The target was an XRE family transcriptional regulator from Bacilli, possibly a single domain of it.

Target sequence: MNKVNLEYIKSERKSRKLSLQEMADLLGFKNASNYYKYESGEYEFSANHIYTISKAFKKSLKNFFVS

Starting nanobody, numbered sequentially along the chain: EVQLQASGGGLVQAGGSLRLSCAASGRTDSIKTAAWFRQAPGKEREFVTAILLKLGTTSYTDSVKGRFTISRDNAKNTVYLEMNSLKPEDTAVYYCATALRFLLLSPGQEEKYNYWGQGTQVTVSS

This is the structural model for those sequences.
């Protein structure tokens, strides 16, 4: 149905000056490389990942999907 | 190494307010999460609130939502707990703690916190 907006996630991470390792820590990934596979689109974020990012960034869930 | 000093406790009547401070010193640039825990007499220490220092994202235990506010002043390496509408059940020693990782989903896991303050007593009389 809705596609995750990877560019929004990347943009919001960069605007907050968050490193890839900090995103990995936030989402419970092993390391920055593992997280990057999701931000790059190689792997798909789960609903729980998106919820966690939305809570951390204080942005509503709809911002994280392409309509 | 990080040292934490909690202060601002005291005696207050029910319905009153207090503001706690937790000042960090030492190697503070790697601290990612700060939290307040409390321990009432005869009870286990429990999570109260946490803040992700870089992001400002906060978490609260249900019993304090709407009454307590955690905030930080990153320039001063200090975290605050503003406590309003205090109840006798809020009586406890309040401890600040810090972690070197973001602890968003499970901020109440004490073993994840690297440094702990000595605590400050809050007493709320009825």
């Amino acid at each position: 149905m809705n596609k995750v907006n990877l560019e929004y996630i990347k943009s919001e991470r960069k605007s907050r000056k968050l490193s890839l390792q900090e995103m990995a820590d936030l989402l419970g990934f092993k390391n920055a490389s593992n997280y990057y596979k999701y931000e790059s689109g190689e792997y798909e974020f789960s609903a729980n990942h998106i919820y966690t990012i939305s809570k951390a960034f204080k942005k509503s869930l709809k911002n994280f999907f392409v309509s | 190494e990080v040292q934490l000093q909690a202060s601002g406790g005291g005696l207050v009547q029910a319905g009153g307010s207090l503001r706690l401070s937790c000042a960090a010193s030492g190697r503070t640039d790697s601290i990612k999460t700060a939290a307040w825990f409390r321990q009432a007499p005869g009870k286990e220490r429990e999570f109260v609130t946490a803040i992700l220092l870089k992001l400002g994202t906060t978490s609260y235990t249900d019993s304090v939502k709407g009454r307590f506010t955690i905030s930080r002043d990153n320039a001063k390496n200090t975290v605050y707990l503003e406590m309003n509408s205090l109840k006798p059940e809020d009586t406890a020693v309040y401890y600040c703690a810090t972690a070197l990782r973001f602890l968003l989903l499970s901020p109440g896991q004490e073993e994840k916190y690297n440094y702990w303050g000595q605590g400050t007593q809050v007493t709320v009389s009825s």

All structures and binding effects here are model predictions, not experimental findings.

Relative to the starting design, the first parent, Leu55Met + Gly56Gln was predicted to disfavor complex formation. In the parent's CDR2, Leu55 packed against the target's Arg16 and Leu18, and the Gly56 backbone hydrogen-bonded to target Lys58. The candidate could not be placed reliably. Glutamine may have restricted a backbone that needed glycine's freedom, though methionine could also have been responsible.

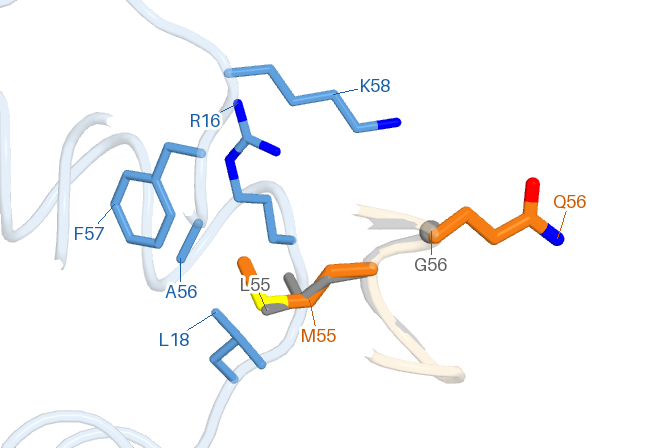
Leu55Met + Gly56Gln near target Arg16, Leu18 and Lys58, with old side chains gray, new ones orange and target residues blue. Each close-up shows one of several predicted models, with close polar atoms joined by dashes; some don't hold up in repeat predictions, and the text doesn't count them.

For Lys54Gly + Phe102Asn, modelled binding worsened sharply, and no dependable pose emerged. Binder Lys54 had formed a salt bridge with target Glu22 and a hydrogen bond to the target's Lys17 backbone. Phe102, in CDR3, had rested on target Leu18, Glu22 and Leu26. The changes removed both a complementary charge and a hydrophobic cover for those leucines.

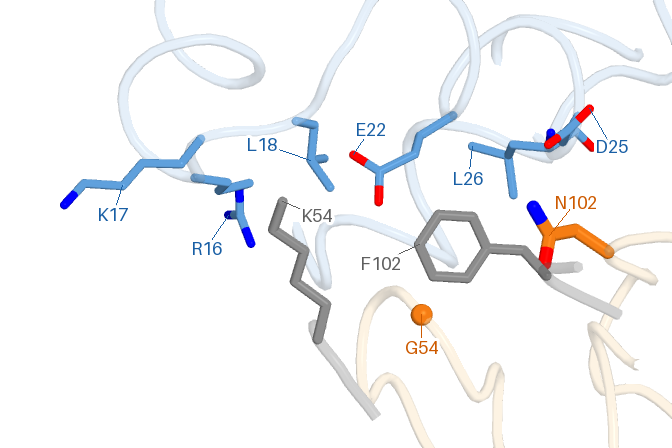
Lys54Gly + Phe102Asn with target Lys17, Leu18, Glu22 and Leu26.

With Leu52Asp + Phe102Tyr applied, predicted binding went far down, leaving the pose uncertain. Binder Leu52 had only grazed target Leu26, which Phe102 also contacted. A carboxylate and a hydroxyl beside this nonpolar patch may have been costly to strip of water.

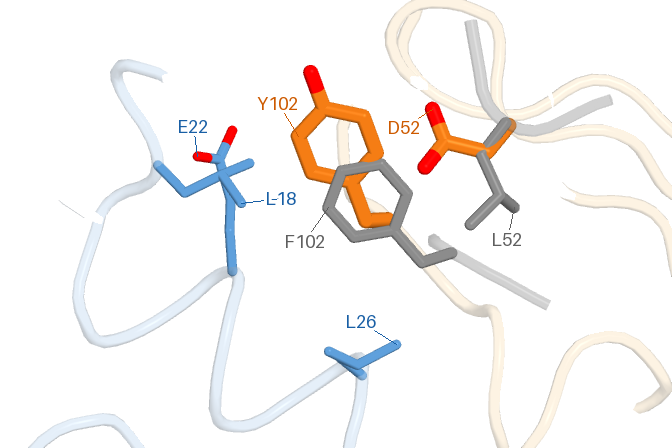
Leu52Asp + Phe102Tyr with target Leu18, Glu22 and Leu26.

The Phe102Arg + Leu104Phe candidate probably bound much worse, according to the model, and had no trustworthy pose. Binder Leu104 had packed on the target's helical Leu26, Lys55 and Ala56. Phenylalanine kept that position hydrophobic, whereas arginine at 102 brought charge to a site flanked by target leucines, making it the likelier liability.

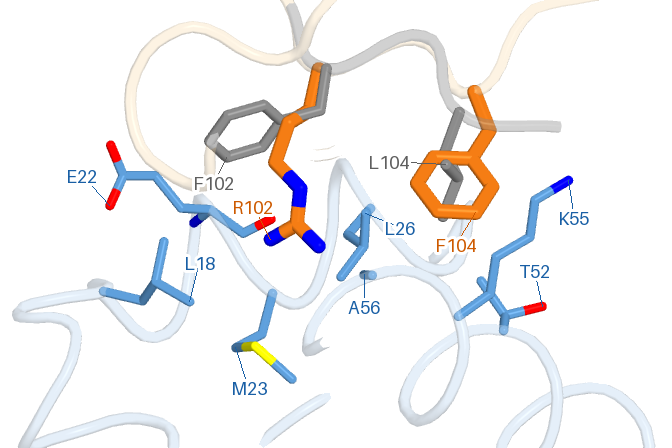
Phe102Arg + Leu104Phe laid onto the parent's pose, with target Leu18, Glu22, Leu26, Lys55 and Ala56.

Compared with the parent, Phe102Met + Leu104Tyr seemed to favor the modelled complex, and this candidate became the parent. Met102 kept the packing on target Leu18 and Glu22 and met target Leu26 through a backbone-to-backbone hydrogen bond. Tyr104 traded leucine's contacts for target Thr52. Binder Leu55 also gained packing on target Ala56, and binder Arg101 on target Asp25. Flexible, nonpolar methionine may have let the loop settle better, but the two changes could not be separated.

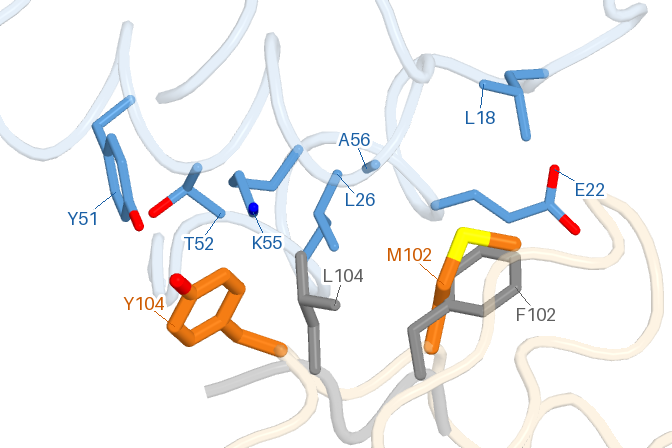
Phe102Met + Leu104Tyr with target Leu18, Glu22, Leu26 and Thr52.

Leu55Trp + Thr57Gln weakened predicted binding greatly. Binder Leu55 had fitted against target Arg16, Leu18 and Ala56, while binder Thr57 hydrogen-bonded to the Ala56 backbone and packed on Ala56 and Lys58 of the target. Both replacements were larger and may have crowded CDR2, although no reliable pose was available to show it.

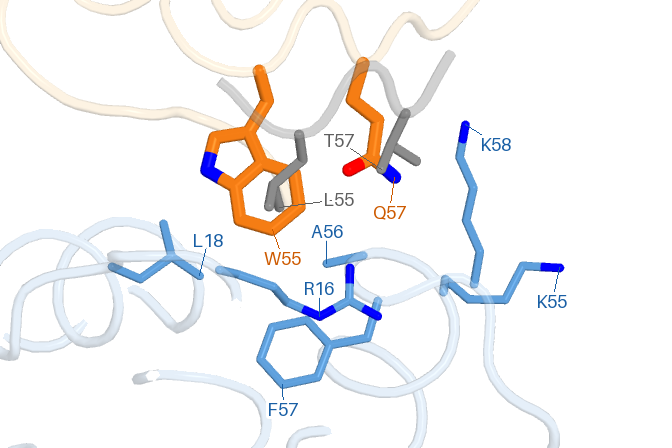
Leu55Trp + Thr57Gln with target Arg16, Leu18, Ala56 and Lys58.

When Asp29Ser + Lys32Arg was introduced into CDR1, computed binding went up, and both changes were carried forward. Position 29 had no lasting target contact before or after, and Arg32 kept lysine's salt bridge to target Glu22. Elsewhere, binder Lys54 gained packing on target Glu22, Leu105 on target Leu27, and Leu55 on target Phe57 in place of Ala56. Arginine's broad guanidinium group may have held the glutamate better, and losing an aspartate may have eased the approach to an acidic helix.

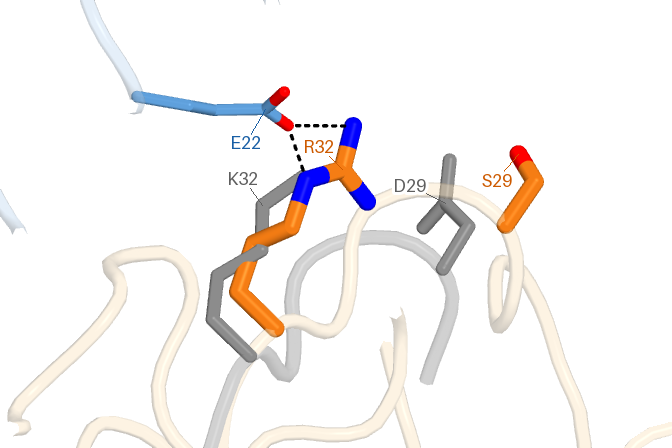
Asp29Ser + Lys32Arg with target Glu22.

The Thr57Asn + Arg101Tyr candidate was expected to bind worse. Binder Asn57 preserved the hydrogen bond to the target's Ala56 backbone and packed on that residue. Tyr101 still lay against target Asp25 but lacked arginine's salt bridge to it, the most evident loss.

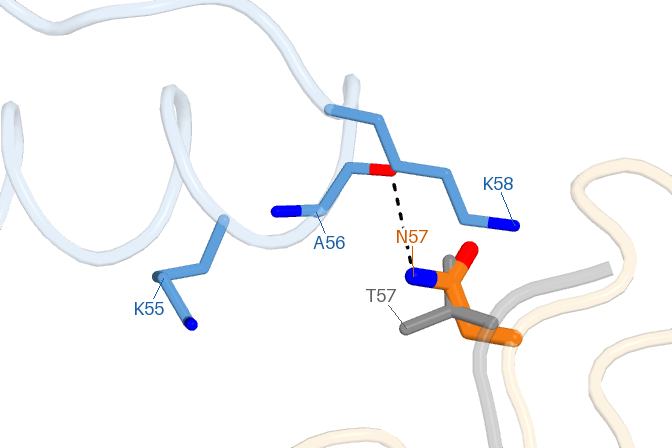
Thr57Asn with target Lys55, Ala56 and Lys58.

Relative to the parent, Leu55Val + Tyr104Gly was predicted to disfavor the complex. The shorter binder Val55 touched target Leu18 and Ala56 but no longer reached Arg16 or Phe57. Gly104 merely brushed the target, where tyrosine had by now packed on Leu26, Thr52 and Ala56. New contacts from binder Met102 to target Leu26 and from Leu105 to target Thr52 apparently did not repay the lost bulk.

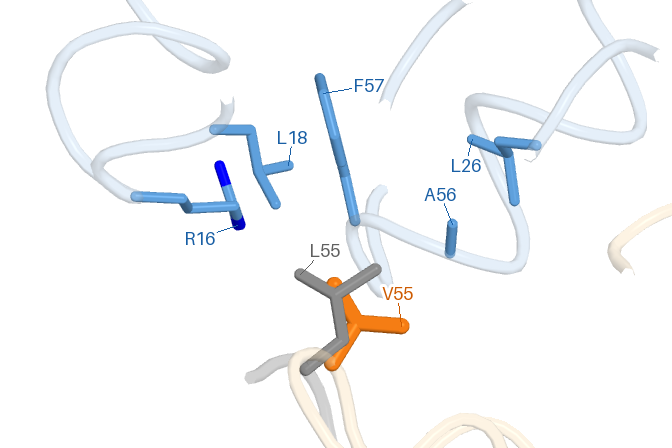
Leu55Val with target Arg16, Leu18, Ala56 and Phe57.

With Tyr104Phe + Ser106Thr, modelled binding improved, giving a new parent. Phe104 retained target Leu26, Thr52 and Ala56 and added target Lys55, while binder Leu55 regained target Ala56. Position 106 made no persistent contact as either residue. A ring without a hydroxyl plausibly sat better on this largely nonpolar surface, although an indirect effect of threonine remained possible.

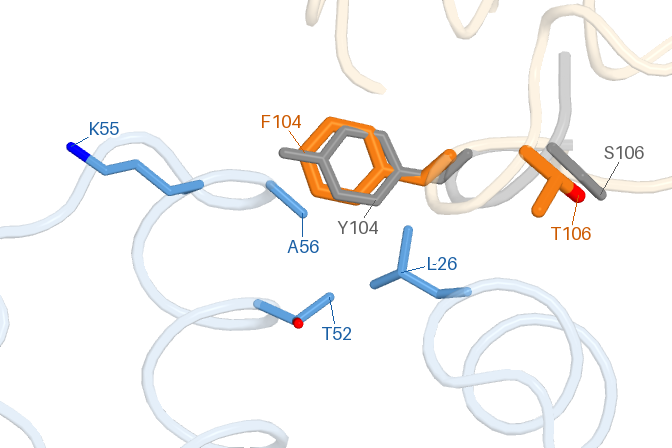
Tyr104Phe + Ser106Thr with target Leu26, Thr52, Lys55 and Ala56.

When Arg32Tyr + Leu55Thr was applied, predicted binding fell steeply and the pose became unreliable. Tyrosine could not replace binder Arg32's salt bridge to target Glu22. Threonine was shorter and more polar than binder Leu55, which had spanned target Arg16, Leu18, Ala56 and Phe57.

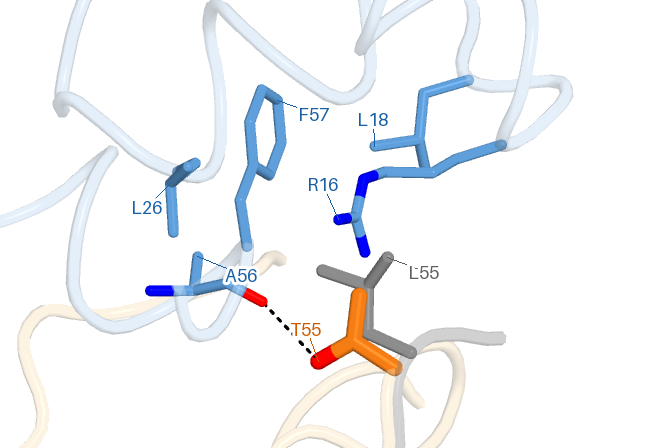
Leu55Thr with target Arg16, Leu18, Ala56 and Phe57.

The Arg32Lys + Met102Tyr candidate was computed to bind far worse, with no convincing placement. Lysine had paired with target Glu22 in earlier parents, so suspicion fell more on the rigid, hydroxyl-bearing ring replacing binder Met102 against target Leu18 and Glu22. The reversion could still have contributed.

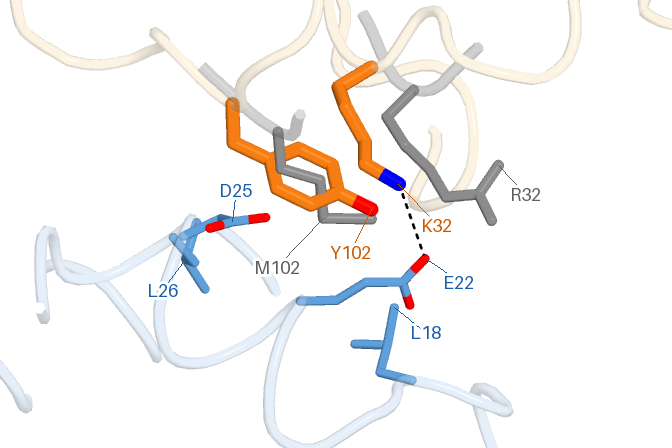
Arg32Lys + Met102Tyr with target Leu18, Glu22 and Leu26.

Against the parent, Thr57Val + Leu105Met seemed to disfavor the modelled complex strongly. Binder Val57 still packed on target Ala56 but, having no hydroxyl, lost the hydrogen bond to its backbone. Met105 gave up leucine's packing on target Leu27 and Thr52 and only skimmed Leu26. Binder Leu55 also lost target Ala56, and Phe104 lost target Lys55, suggesting that both loops had loosened.

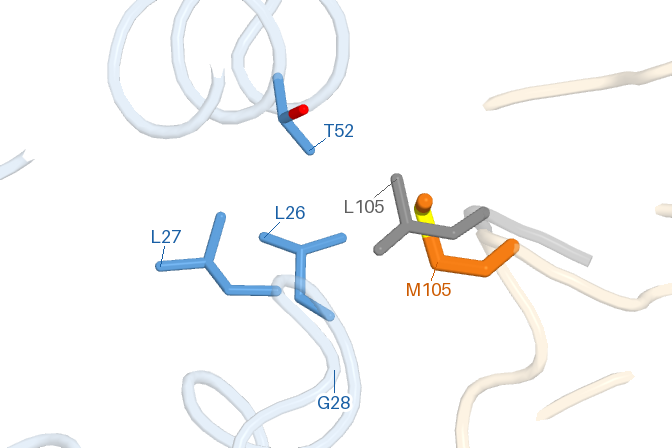
Leu105Met with target Leu26, Leu27 and Thr52.

For Leu55Glu + Thr57Leu, predicted binding worsened greatly, and no credible pose was found. Glutamate put a charge where binder Leu55 had met the target's nonpolar Leu18, Ala56 and Phe57, and nearby target Arg16 apparently did not compensate. Leucine at binder position 57 had no polar side chain to offer the target's Ala56 backbone.

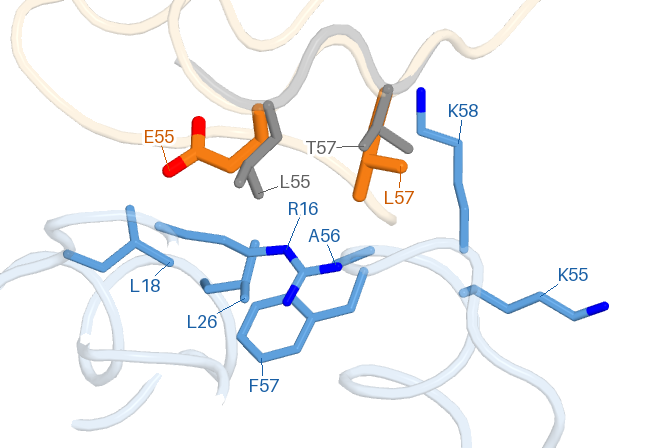
Leu55Glu + Thr57Leu laid onto the parent's pose, with target Arg16, Leu18, Ala56 and Phe57.

Once Arg32Asn + Lys54Arg was introduced, computed binding dropped a long way. Binder Asn32 hardly reached target Glu22, and its salt bridge was gone. Binder Arg54 kept lysine's bonds to target Glu22 and the Lys17 backbone but lost the packing on Leu18 and Glu22. Retaining just one of these positive charges seemed insufficient here.

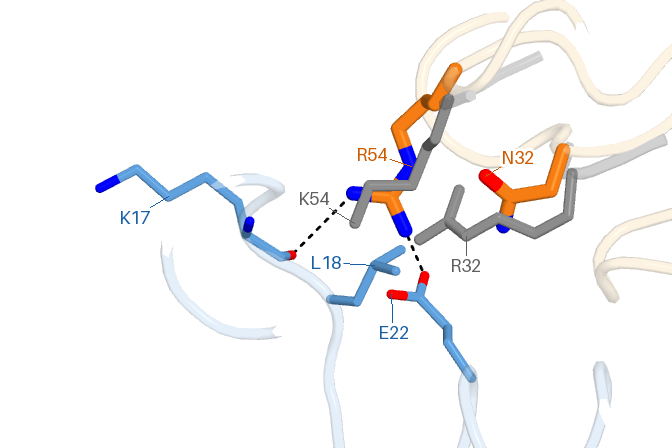
Arg32Asn + Lys54Arg with target Lys17, Leu18 and Glu22.

The Thr57Trp + Leu105Thr candidate probably bound much worse, by the model's estimate. Neither new residue held a stable contact, so binder position 57 lost target Ala56 and position 105 lost target Leu27 and Thr52. Binder Leu55 also came away from target Arg16 and Ala56. Tryptophan may have been too bulky, and threonine too short and polar.

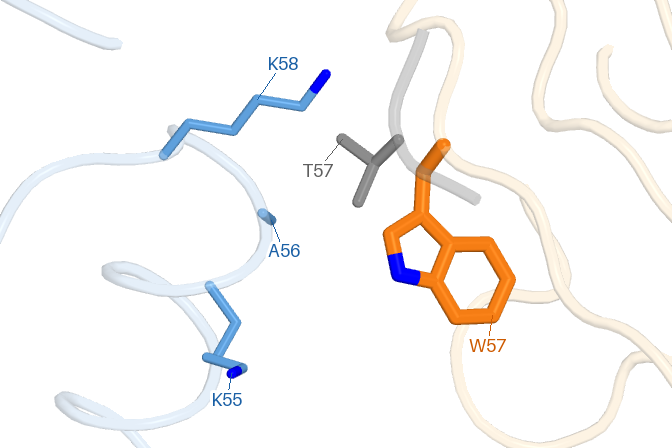
Thr57Trp with target Lys55, Ala56 and Lys58.

Relative to the parent, Arg32Ser + Lys54Gln was predicted to disfavor complex formation heavily, and the pose was unresolved. Both original binder residues had formed salt bridges with target Glu22. Their neutral replacements could offer hydrogen bonds but no opposing charge.

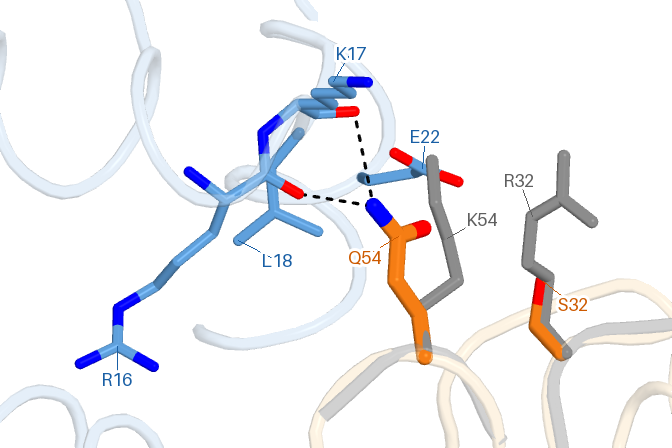
Arg32Ser + Lys54Gln with target Lys17, Leu18 and Glu22.

With Arg32Lys + Phe104Met, modelled binding worsened markedly. Binder Lys32 kept the salt bridge to target Glu22, but Met104 made only glancing contact with target Leu26, where the ring had also covered Thr52, Lys55 and Ala56. The packing of binder Lys54 on target Glu22, Leu55 on target Phe57 and Leu105 on target Leu27 disappeared too. Those contacts had arrived with Arg32, so the reversion may have mattered alongside the lost ring.

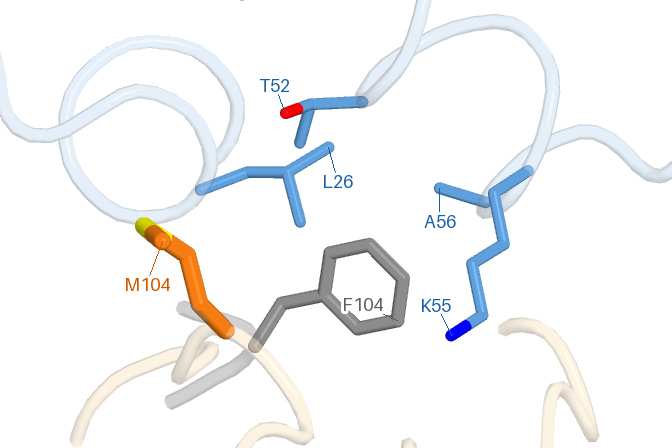
Phe104Met with target Leu26, Thr52, Lys55 and Ala56.

When Phe104Leu + Leu105Lys was applied, predicted binding went far down. Leu104 held target Leu26 and Thr52 but not Lys55 or Ala56. Lys105 kept target Thr52 but lost Leu27, a poor partner for a charged side chain. Binder Thr57 also stopped packing on target Ala56.

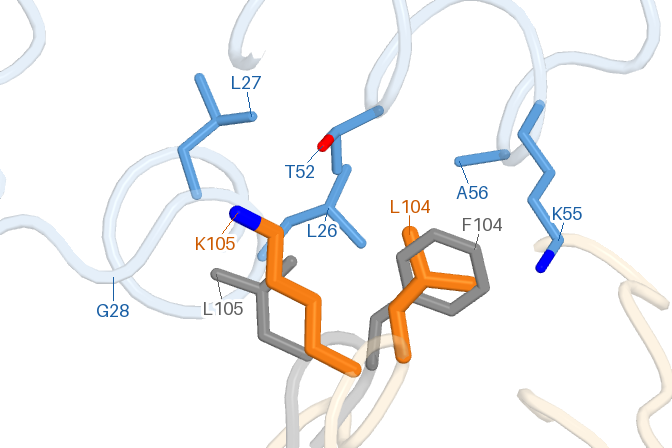
Phe104Leu + Leu105Lys with target Leu26, Leu27, Thr52, Lys55 and Ala56.

The best design was therefore the parent established by Tyr104Phe + Ser106Thr, which differed from the start by Asp29Ser + Lys32Arg + Phe102Met + Leu104Phe + Ser106Thr. It was predicted to bind far better than the start, with moderate confidence in its interface.

Final sequence: EVQLQASGGGLVQAGGSLRLSCAASGRTSSIRTAAWFRQAPGKEREFVTAILLKLGTTSYTDSVKGRFTISRDNAKNTVYLEMNSLKPEDTAVYYCATALRMLFLTPGQEEKYNYWGQGTQVTVSS

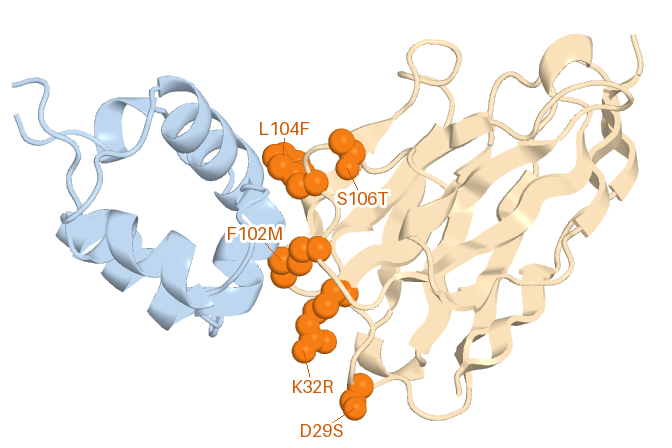
The final complex, with the target pale blue, the binder pale orange and side chains differing from the start as orange spheres.

The predictions favored a binder that met the target's acidic helix with positive charges: Arg32 and Lys54 at target Glu22, and Arg101 at target Asp25. Beside these, they favored well-fitted nonpolar side chains: Leu55 against target Arg16, Leu18, Ala56 and Phe57, flexible Met102 against target Leu18 and Glu22, aromatic Phe104 across target Leu26, Thr52, Lys55 and Ala56, and Leu105 against target Leu27 and Thr52. Binder position 57 appeared to need a small polar side chain, such as threonine, that could hydrogen-bond to the target's Ala56 backbone. Because changes came in pairs, each preference remained an inference. On that evidence, the things to avoid were neutralizing the binder's salt bridges, putting polar or charged groups at 55, 102 or 105, shrinking 104, and crowding CDR2 with bulky residues.